Interface mutations in a nanobody designed against a Vibrio Hpt domain

The target is an Hpt (histidine phosphotransfer) domain-containing protein from Vibrio, and the sequence used here may represent a single domain of it. The site is a largely helical surface that combines the N-terminal part of this sequence with its C-terminal end. The binder is a 126-residue nanobody (VHH).

Target sequence: PADMQHHMATVYLETMTEDLEALKAHLHEPKHLLQTVHKIKGGLAQIGLERIHQSALLTEQLGRSDSPLYQTALERLITDLELSVNDVHHWVTQHT

Starting nanobody: QVQLQESGGGLVQAGGSLRLSCAASERTSSFHRVGWFRQGPGKEREFAAAILGNGPLTYYADSVKGRFTISRDNDKNTVYLQMNSLKPDDTAVYYCAAPEPRRGGFLGRAESYKYWGQGTQVTVSS

This is the structural model for those sequences.
């Protein structure tokens, strides 16, 4: 329970901050980000962030189909992930 | 597996500054979280600061907030603890620590860390 929550939160923060950096750094070349989006999707499923997981799943589908909506979906995903990282960071700050 | 080496300790007058370094022996995912702990004379070891991920997320004990800043240089595989406005109560052996790979946990609890450096002495005189 408490140990598992702290484990999941800190692992999430460690991995997601790296993945976010990669997304933001290569947003101008979105076709190169499919592997990163796939990784992020898996991590979101593990931690149970269902709304963002569905956003990542849609984003991945749009990228695989070369949709003109892919860029917009990536930008929305980045925003959602940044908010989630901020929320989890705040929680960890209060429960060190 | 990973070995940690602290450096930068020394004697400084109250109000002064020091920067501690924690270098890892190899490039490894174990260095994804680094914590600084300290143990003063006659006291239990206590949490000072931690840094998570590639360096944007930092955490501090209340006793050092606003005075200490933790940072990292990913290219050098090194974490720093900048200590400003030092007080005699900051006198302690400072240790850096890292967890097993992919092991999360309470950031401010020593039990959440597996690998520890040998420590570096910081002495703050009045």
């Amino acid at each position: 329970p408490a140990d598992m929550q702290h484990h999941m939160a800190t692992v999430y923060l460690e991995t997601m901050t790296e993945d976010l950096e990669a997304l933001k750094a290569h947003l101008h070349e979105p076709k190169h980000l499919l592997q990163t989006v796939h990784k992020i999707k898996g991590g979101l499923a593990q931690i149970g962030l269902e709304r963002i997981h569905q956003s990542a799943l849609l984003t991945e589908q749009l990228g695989r189909s070369d949709s003109p909506l892919y860029q917009t979906a990536l930008e929305r995903l980045i925003t959602d992930l940044e908010l989630s990282v901020n929320d989890v960071h705040h929680w960890v700050t209060q429960h060190t | 597996q990973v070995q940690l080496q602290e450096s930068g300790g020394g004697l400084v007058q109250a109000g002064g500054s020091l920067r501690l370094s924690c270098a890892a022996s190899e490039r490894t995912s174990s260095f994804h979280r680094v914590g600084w702990f300290r143990q003063g004379p006659g006291k239990e070891r206590e949490f000072a600061a931690a840094i998570l991920g590639n360096g944007p997320l930092t955490y501090y004990a209340d006793s050092v907030k606003g005075r200490f800043t933790i940072s990292r240089d990913n290219d050098k595989n090194t974490v720093y603890l900048q200590m400003n406005s030092l007080k005699p109560d900051d006198t302690a052996v400072y240790y850096c620590a890292a967890p097993e790979p992919r092991r999360g946990g309470f950031l401010g609890r020593a039990e959440s860390y597996k690998y520890w450096g040998q420590g570096t002495q910081v002495t703050v005189s009045s």

All structures and mutational effects described here come from computation, and none has been measured by experiment. Residues are numbered sequentially along each chain, without an antibody numbering scheme.

In the starting model, all three binding loops reach the target. In CDR1, H32 hydrogen-bonds to target E14. In CDR2, L52, N54, L57 and Y59 span the two helical segments, touching target residues from T10 to E21 and from H89 to T93. In CDR3, G104 and G105 make backbone hydrogen bonds, while F106 and L107 contact both ends of the target chain. Each variant is made from, and compared with, the best design at that point, called the parent. All mutations are in the nanobody.

Variant 1. Y59->K replaces a CDR2 tyrosine that hydrogen-bonds to target H89 and lies against H89, V92 and T93. The mutation likely disfavors complex formation to a large degree. No reliable binding arrangement emerges, so the lysine's contacts are unknown. A flexible, charged chain is presumably a poor substitute for a ring that covers part of a helix while holding a hydroxyl in place.

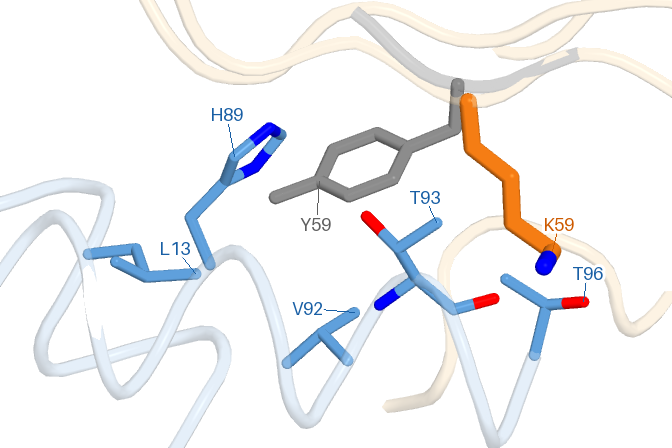
Y59->K laid onto the parent's pose, with the old side chain in gray, the new one in orange, and target L13, H89, V92, T93 and T96 in blue. Only one of the repeated predictions is pictured each time, with dashes for its possible hydrogen bonds; the text counts only contacts that most of the models share.

Variant 2. L107->P alters the CDR3 leucine that bridges target T10 and V92. The predicted outcome is a strongly destabilized complex, and the nanobody can no longer be placed with confidence. Proline lacks the reach of leucine and restricts the backbone, and either property could disturb this bridge between the helices.

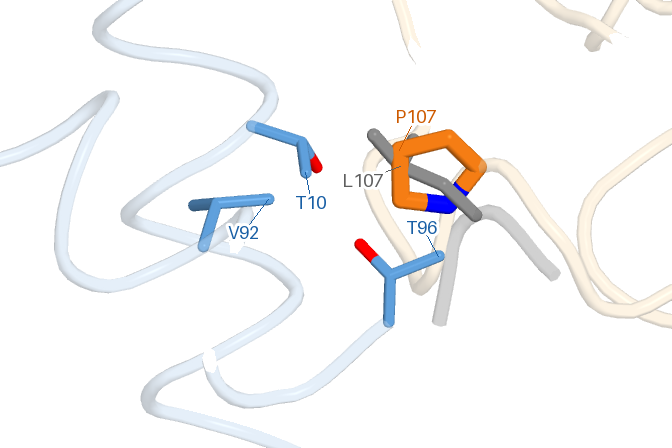
L107->P shown with target T10, V92 and T96.

Variant 3. L107->R + G108->A changes the same leucine, in contact with target T10 and V92, and the adjacent glycine, which only grazes target T96. Once these mutations are made, the modelled interaction is severely undermined. There is no dependable structure from which to read new contacts. Placing a charge beside the nonpolar target V92 is a plausible cost, although the added methyl group at nanobody position 108 may also contribute.

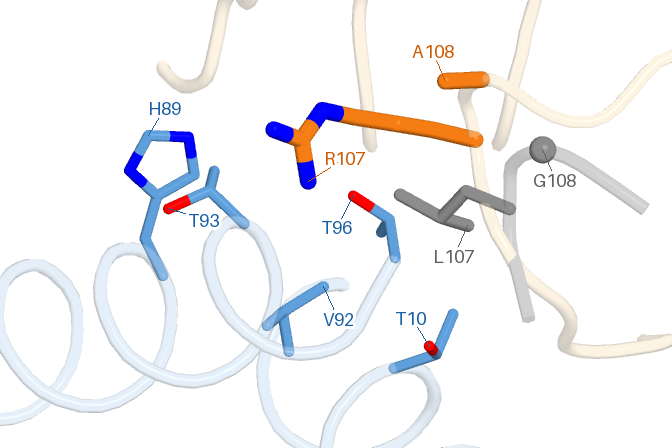
L107->R + G108->A shown with target T10, H89, V92, T93 and T96.

Variant 4. N54->G + G104->S removes a CDR2 side chain that hydrogen-bonds to target E21 and adds one to the CDR3 glycine whose backbone bonds to target H7. Binding is predicted to be far looser than the parent's. The nanobody's position on the target becomes uncertain. Loss of the amide, a change in CDR3 backbone preference, or both could be responsible.

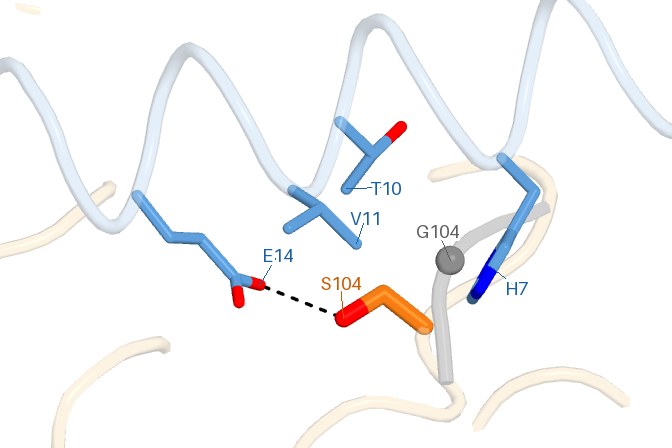
G104->S shown with target H7, T10, V11 and E14.

Variant 5. F106->R replaces the CDR3 phenylalanine that rests against target D3, H6 and T96. This change likely favors complex formation, and the variant becomes the parent. The arginine retains contact with target H6 and T96 and adds hydrogen bonds to the backbone of target H95 and T96. It appears to suit this polar chain end because its aliphatic stem can pack while its guanidinium group donates hydrogen bonds, which a phenyl ring cannot do.

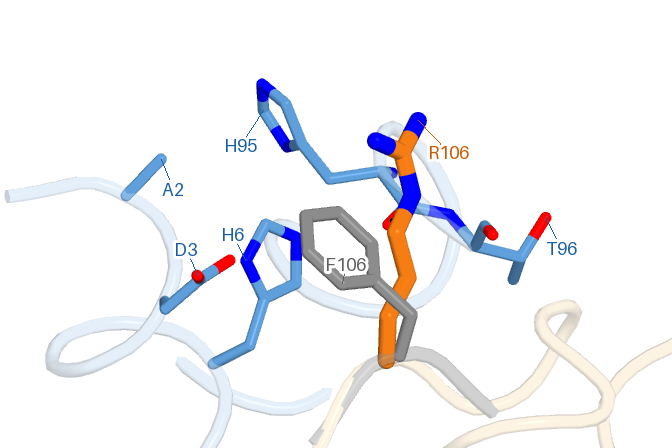
F106->R shown with target A2, D3, H6, H95 and T96.

Variant 6. N54->V + G104->V replaces an asparagine that, in the new parent, only brushes target E21, together with the glycine bonded to target H7. The computed outcome is a greatly destabilized complex. V54 meets target E18, and V104 meets target D3, M4 and H7. However, the backbone hydrogen bonds from nanobody positions 104 and 105 disappear, and L107 leaves target V92. The added packing seems to come at the expense of CDR3's fit, though the two valines' effects cannot be separated.

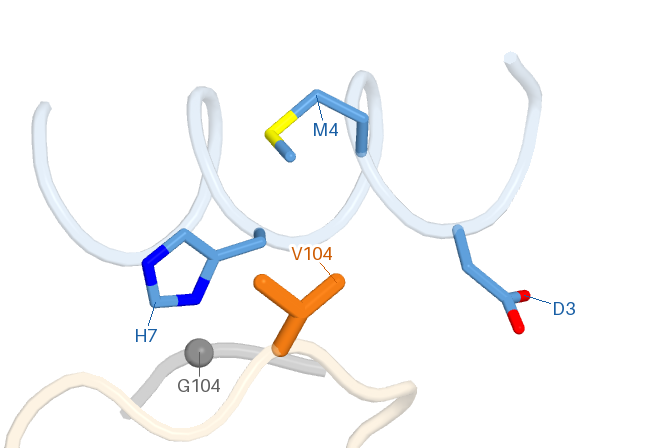
G104->V, with the parent laid onto the variant's pose, beside target D3, M4 and H7.

Variant 7. G104->Y changes only the glycine whose backbone bonds to target H7. With the tyrosine in place, the predicted interaction is weakened. The ring lies against target H7 and V11, nanobody R33 gains contacts with target T10 and E14, and L107 reaches target H6. Against these gains, the backbone bonds to target H7 and T10 are lost, as are the contacts of L52 with target L13 and L107 with target V92. Glycine probably permits a close backbone approach that is worth more than the added side-chain contact.

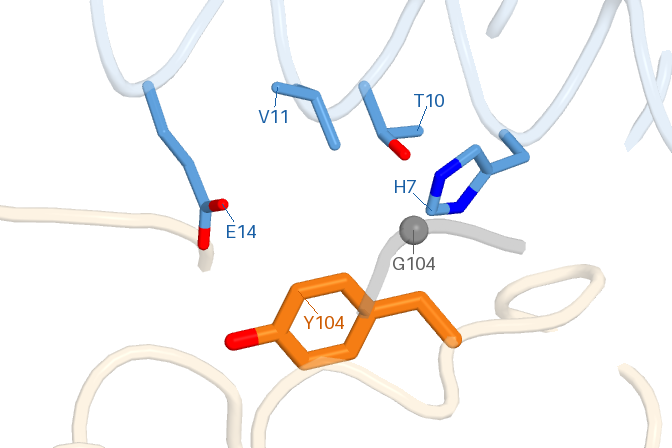
G104->Y shown with target H7, T10, V11 and E14.

Variant 8. L52->G + R106->F removes the CDR2 leucine covering target T10, L13 and E14 and reverts the arginine that engages target H6, H95 and T96. This variant is expected to bind much more loosely than the parent, and it yields no trustworthy pose. Phenylalanine at 106 is compatible with a defined interface in the starting design, which suggests that the gap left by L52 adds to the cost of the reversion.

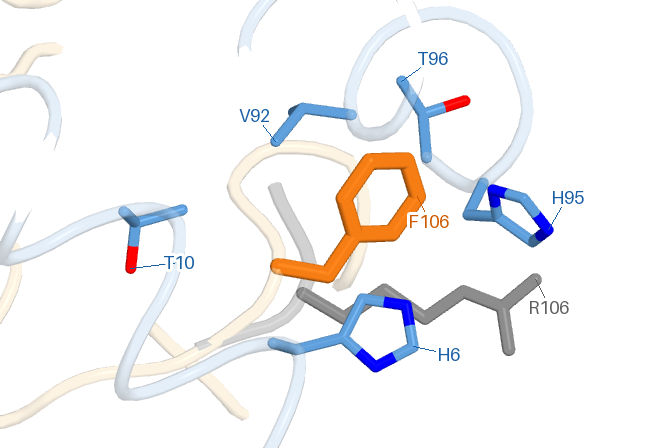
R106->F laid onto the parent's pose, beside target H6, T10, V92, H95 and T96.

Variant 9. G105->W puts a tryptophan at the CDR3 glycine whose backbone hydrogen-bonds to target T10. Complex formation is likely to be heavily disfavored. W105 contacts target T10, but its backbone now bonds to target H7 in place of G104. L107 shifts from target T10 toward H6, R106 forms a salt bridge with target D3, and R33 packs against target E14. The loop appears to slip out of register to accommodate the indole, and the new contacts do not compensate.

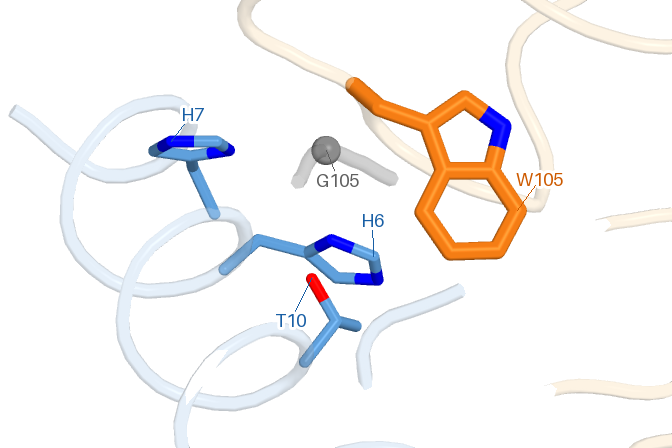
G105->W shown with target H6, H7 and T10.

Variant 10. H32->S + G55->L changes a CDR1 histidine and a CDR2 glycine that, in the parent, make only marginal contact with target E14 and E21, respectively. The pair is predicted to stabilize the complex and is carried forward with R106 as the new parent. S32 touches and hydrogen-bonds to target E14, and L55 covers target T17. The neighboring N54 now bonds to target T17 and E21 and lies against E18. Target E14 loses its salt bridge with nanobody R33 and its contact with L52, and L57 leaves target T17. Better seating of small polar groups along this acidic helix may explain the gain, but neither mutation can be credited alone.

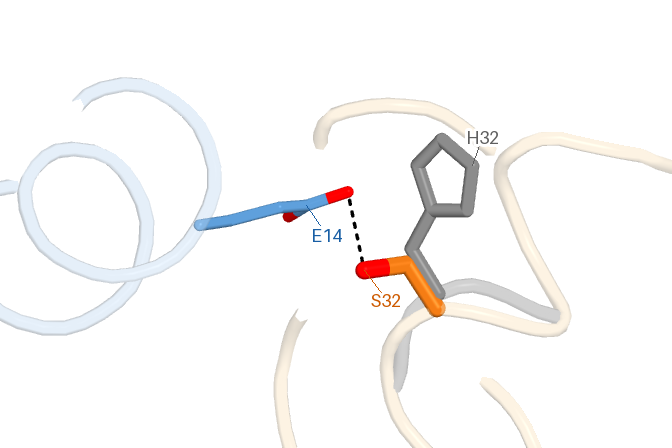
H32->S shown with target E14.

Variant 11. L57->H + Y59->R changes two CDR2 residues that meet at target H89, with the leucine also touching target L13 and the tyrosine target V92 and T93. Once both are replaced, the computed interaction is badly undermined. No well-defined complex is obtained. Two more polar side chains probably match this partly hydrophobic patch poorly, in keeping with the result for Y59->K.

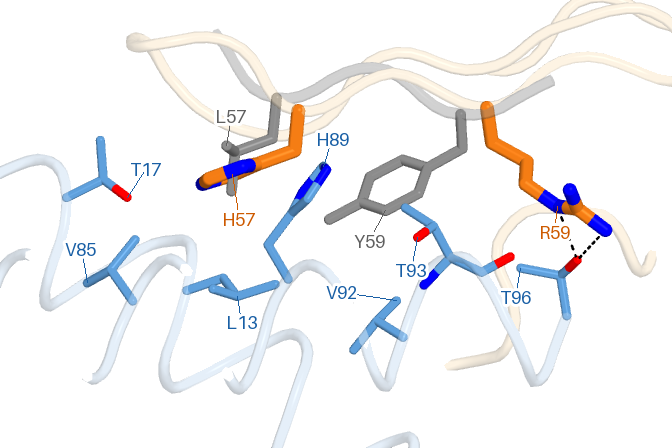
L57->H + Y59->R shown with target L13, T17, V85, H89, V92, T93 and T96.

Variant 12. Y59->M substitutes a flexible, nonpolar chain for the tyrosine that bonds to target H89 and covers V92 and T93. Predicted binding is far looser than in the parent. The methionine lies against target T93 and T96, leaving H89 and V92, and S32 disengages from target E14. New contacts form between L52 and target E14, L57 and target V85, and the T58 backbone and target H89. Hydrophobicity alone thus seems insufficient at position 59, where the ring's shape, its hydroxyl or both may be needed.

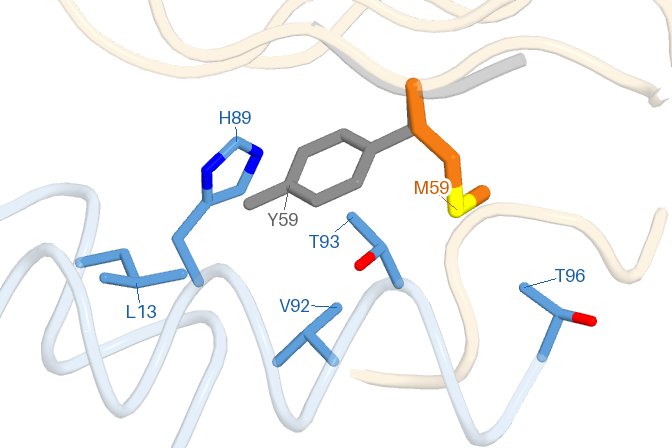
Y59->M shown with target L13, H89, V92, T93 and T96.

Variant 13. G108->L enlarges the CDR3 glycine that sits just within reach of target T96. The substitution likely disfavors complex formation by a wide margin. The leucine packs against target T96, while R106 loses its bond to the target H95 backbone and gains polar contacts with target D3 and H6. In CDR2, L52 trades target T10 for E14, and N54 loses its bond to target T17. Bulk at this edge may nudge the nanobody away from its preferred seating.

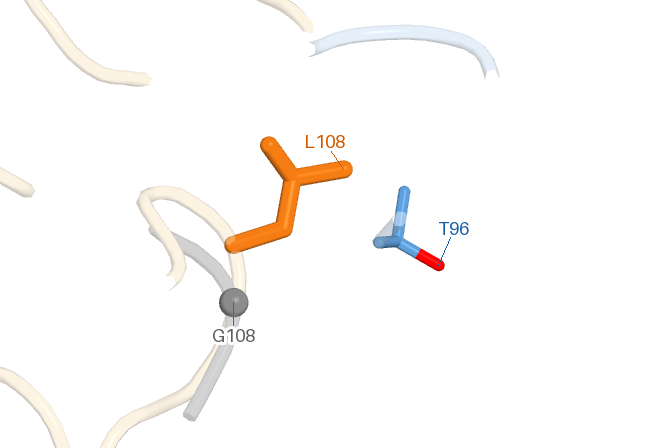
G108->L shown with target T96.

Variant 14. L57->I + R103->I changes the CDR2 leucine on target L13 and H89 and a CDR3 arginine that skims target H7. The modelled result is a much less stable complex. Both isoleucines keep the contacts of the residues they replace, but Y59 leaves target H89 and hydrogen-bonds to T96 instead. N54 also loses target E18, and R106 gains a salt bridge with target D3. Displacement of the tyrosine is a plausible cause, although the contacts do not reveal which mutation produces it.

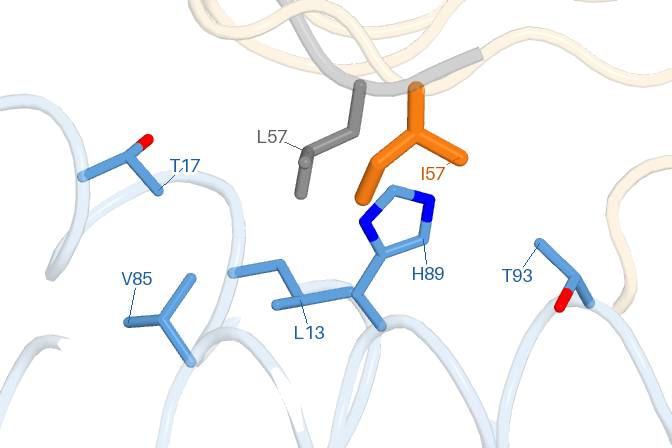
L57->I shown with target L13, T17, V85, H89 and T93.

Variant 15. S32->A + L55->F removes the hydroxyl of the serine bonded to target E14 and enlarges the leucine resting on target T17. After these changes, the predicted interaction is preserved at about the level of the parent, which is retained. A32 still touches target E14 without a hydrogen bond, and F55 reaches target L20 as well as T17. N54 now bonds to target T17 through its backbone, while L52 and L57 regain target E14 and T17, respectively. Either both positions are tolerant, or added packing offsets the lost serine bond.

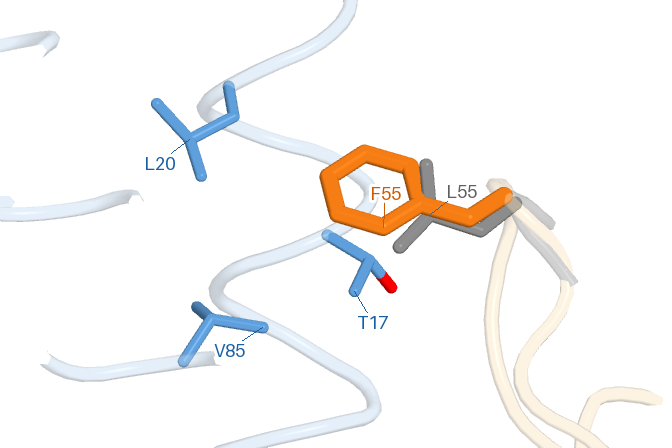
L55->F shown with target T17, L20 and V85.

Variant 16. Y59->S + L107->G shortens the tyrosine on target H89, V92 and T93 and removes the leucine side chain between target T10 and V92. The expected binding is much looser than the parent's. The nanobody adopts a different pose, in which S59 scarcely reaches target W91 and H95 and G107 has no consistent partner. Removing both side chains that cover target V92 presumably leaves too little to hold the original orientation.

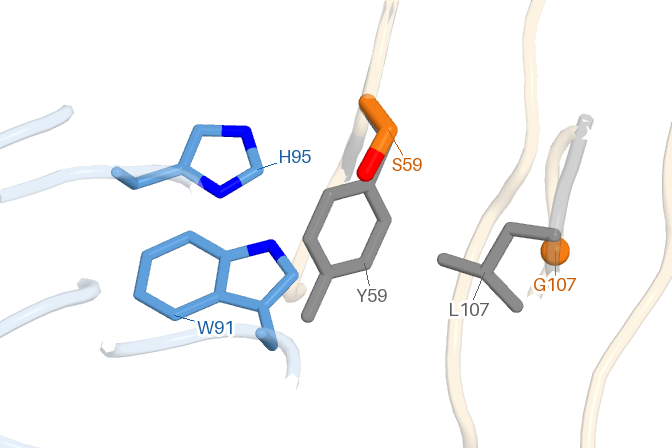
Y59->S + L107->G, with the parent laid onto the variant's pose, beside target W91 and H95.

Variant 17. N54->Y + G105->E replaces the asparagine that engages target T17, E18 and E21 and the glycine bonded to target T10. Together they likely make complex formation far less favorable. The binding arrangement changes, with Y54 against target L49 and S84 and E105 in glancing contact with target N86. The ring may not fit the asparagine's polar niche, and glutamate adds bulk and charge where the backbone approaches the target, so either could drive the move.

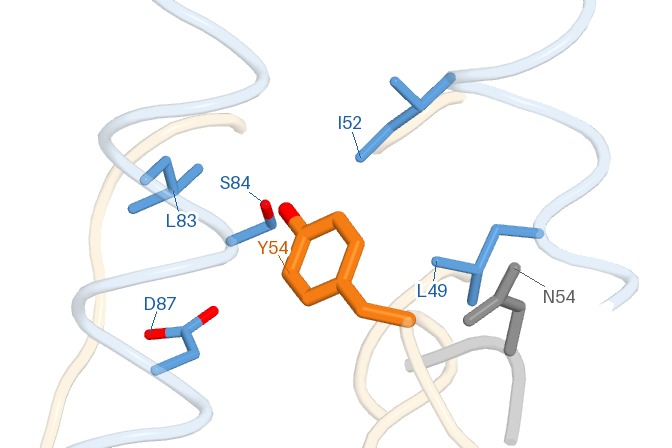
N54->Y, with the parent laid onto the variant's pose, beside target L49, I52, L83, S84 and D87.

Variant 18. Y59->F + G108->L removes the hydroxyl from the tyrosine bonded to target H89 and enlarges the glycine near target T96. The predicted effect is a severe destabilization of the complex. No convincing placement of the nanobody is found. Because G108->L is strongly unfavorable by itself, this variant does not establish how much the hydroxyl matters.

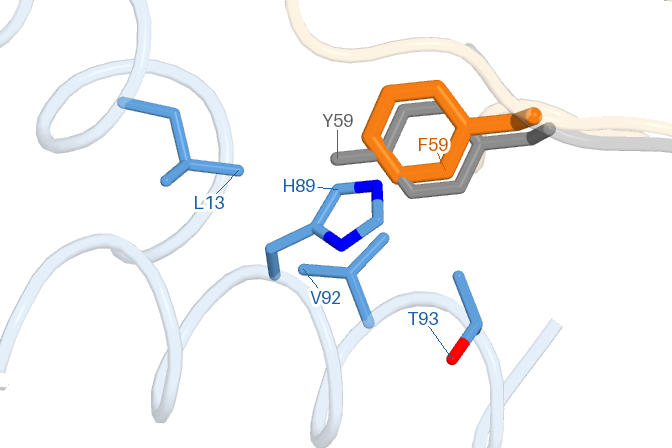
Y59->F shown with target L13, H89, V92 and T93.

The best design overall is variant 10, which carries H32->S + G55->L + F106->R relative to the start. It is predicted to bind far better than the starting nanobody, and its interface is modelled with confidence.

Final nanobody: QVQLQESGGGLVQAGGSLRLSCAASERTSSFSRVGWFRQGPGKEREFAAAILGNLPLTYYADSVKGRFTISRDNDKNTVYLQMNSLKPDDTAVYYCAAPEPRRGGRLGRAESYKYWGQGTQVTVSS

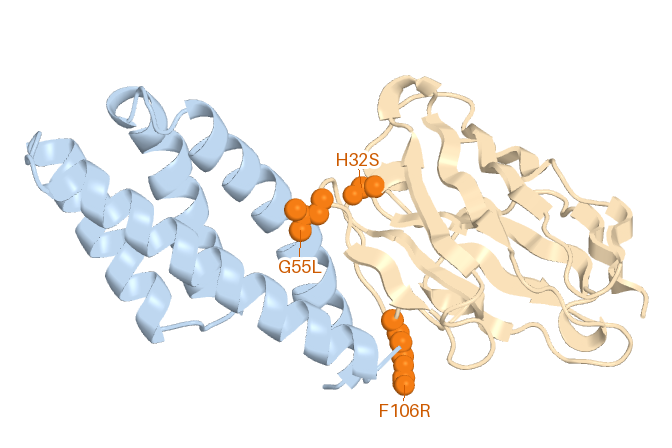
The whole final complex, with the target in pale blue, the nanobody in pale orange, and the side chains from H32->S + G55->L + F106->R as orange spheres.

Against this target, the predictions favor a binder that spans both helical segments with nonpolar side chains and surrounds them with hydrogen bonds. The center consists of a tyrosine at 59 over target H89, V92 and T93, a leucine at 107 between target T10 and V92, and leucines at 52 and 57 around target L13. Single mutations support the choices at 59 and 107, whereas the evidence for 52 and 57 comes from pairs. At one edge, arginine at 106 is favored over phenylalanine and bonds to the target's C-terminal backbone. At the other, asparagine at 54 engages target T17 and E21, accompanied by a small residue at 32 and a hydrophobic one at 55, either serine with leucine or alanine with phenylalanine.

The predictions also favor keeping glycine at 104, 105 and 108, where larger residues can gain contacts of their own while disturbing others. They argue against charged or shortened side chains at the center, proline at 107, and changes that draw Y59 away from target H89. A salt bridge to target D3 does not make up for such disruption in any variant that forms one, so new contacts are best sought where they leave the central packing and the CDR3 backbone bonds to target H7 and T10 intact.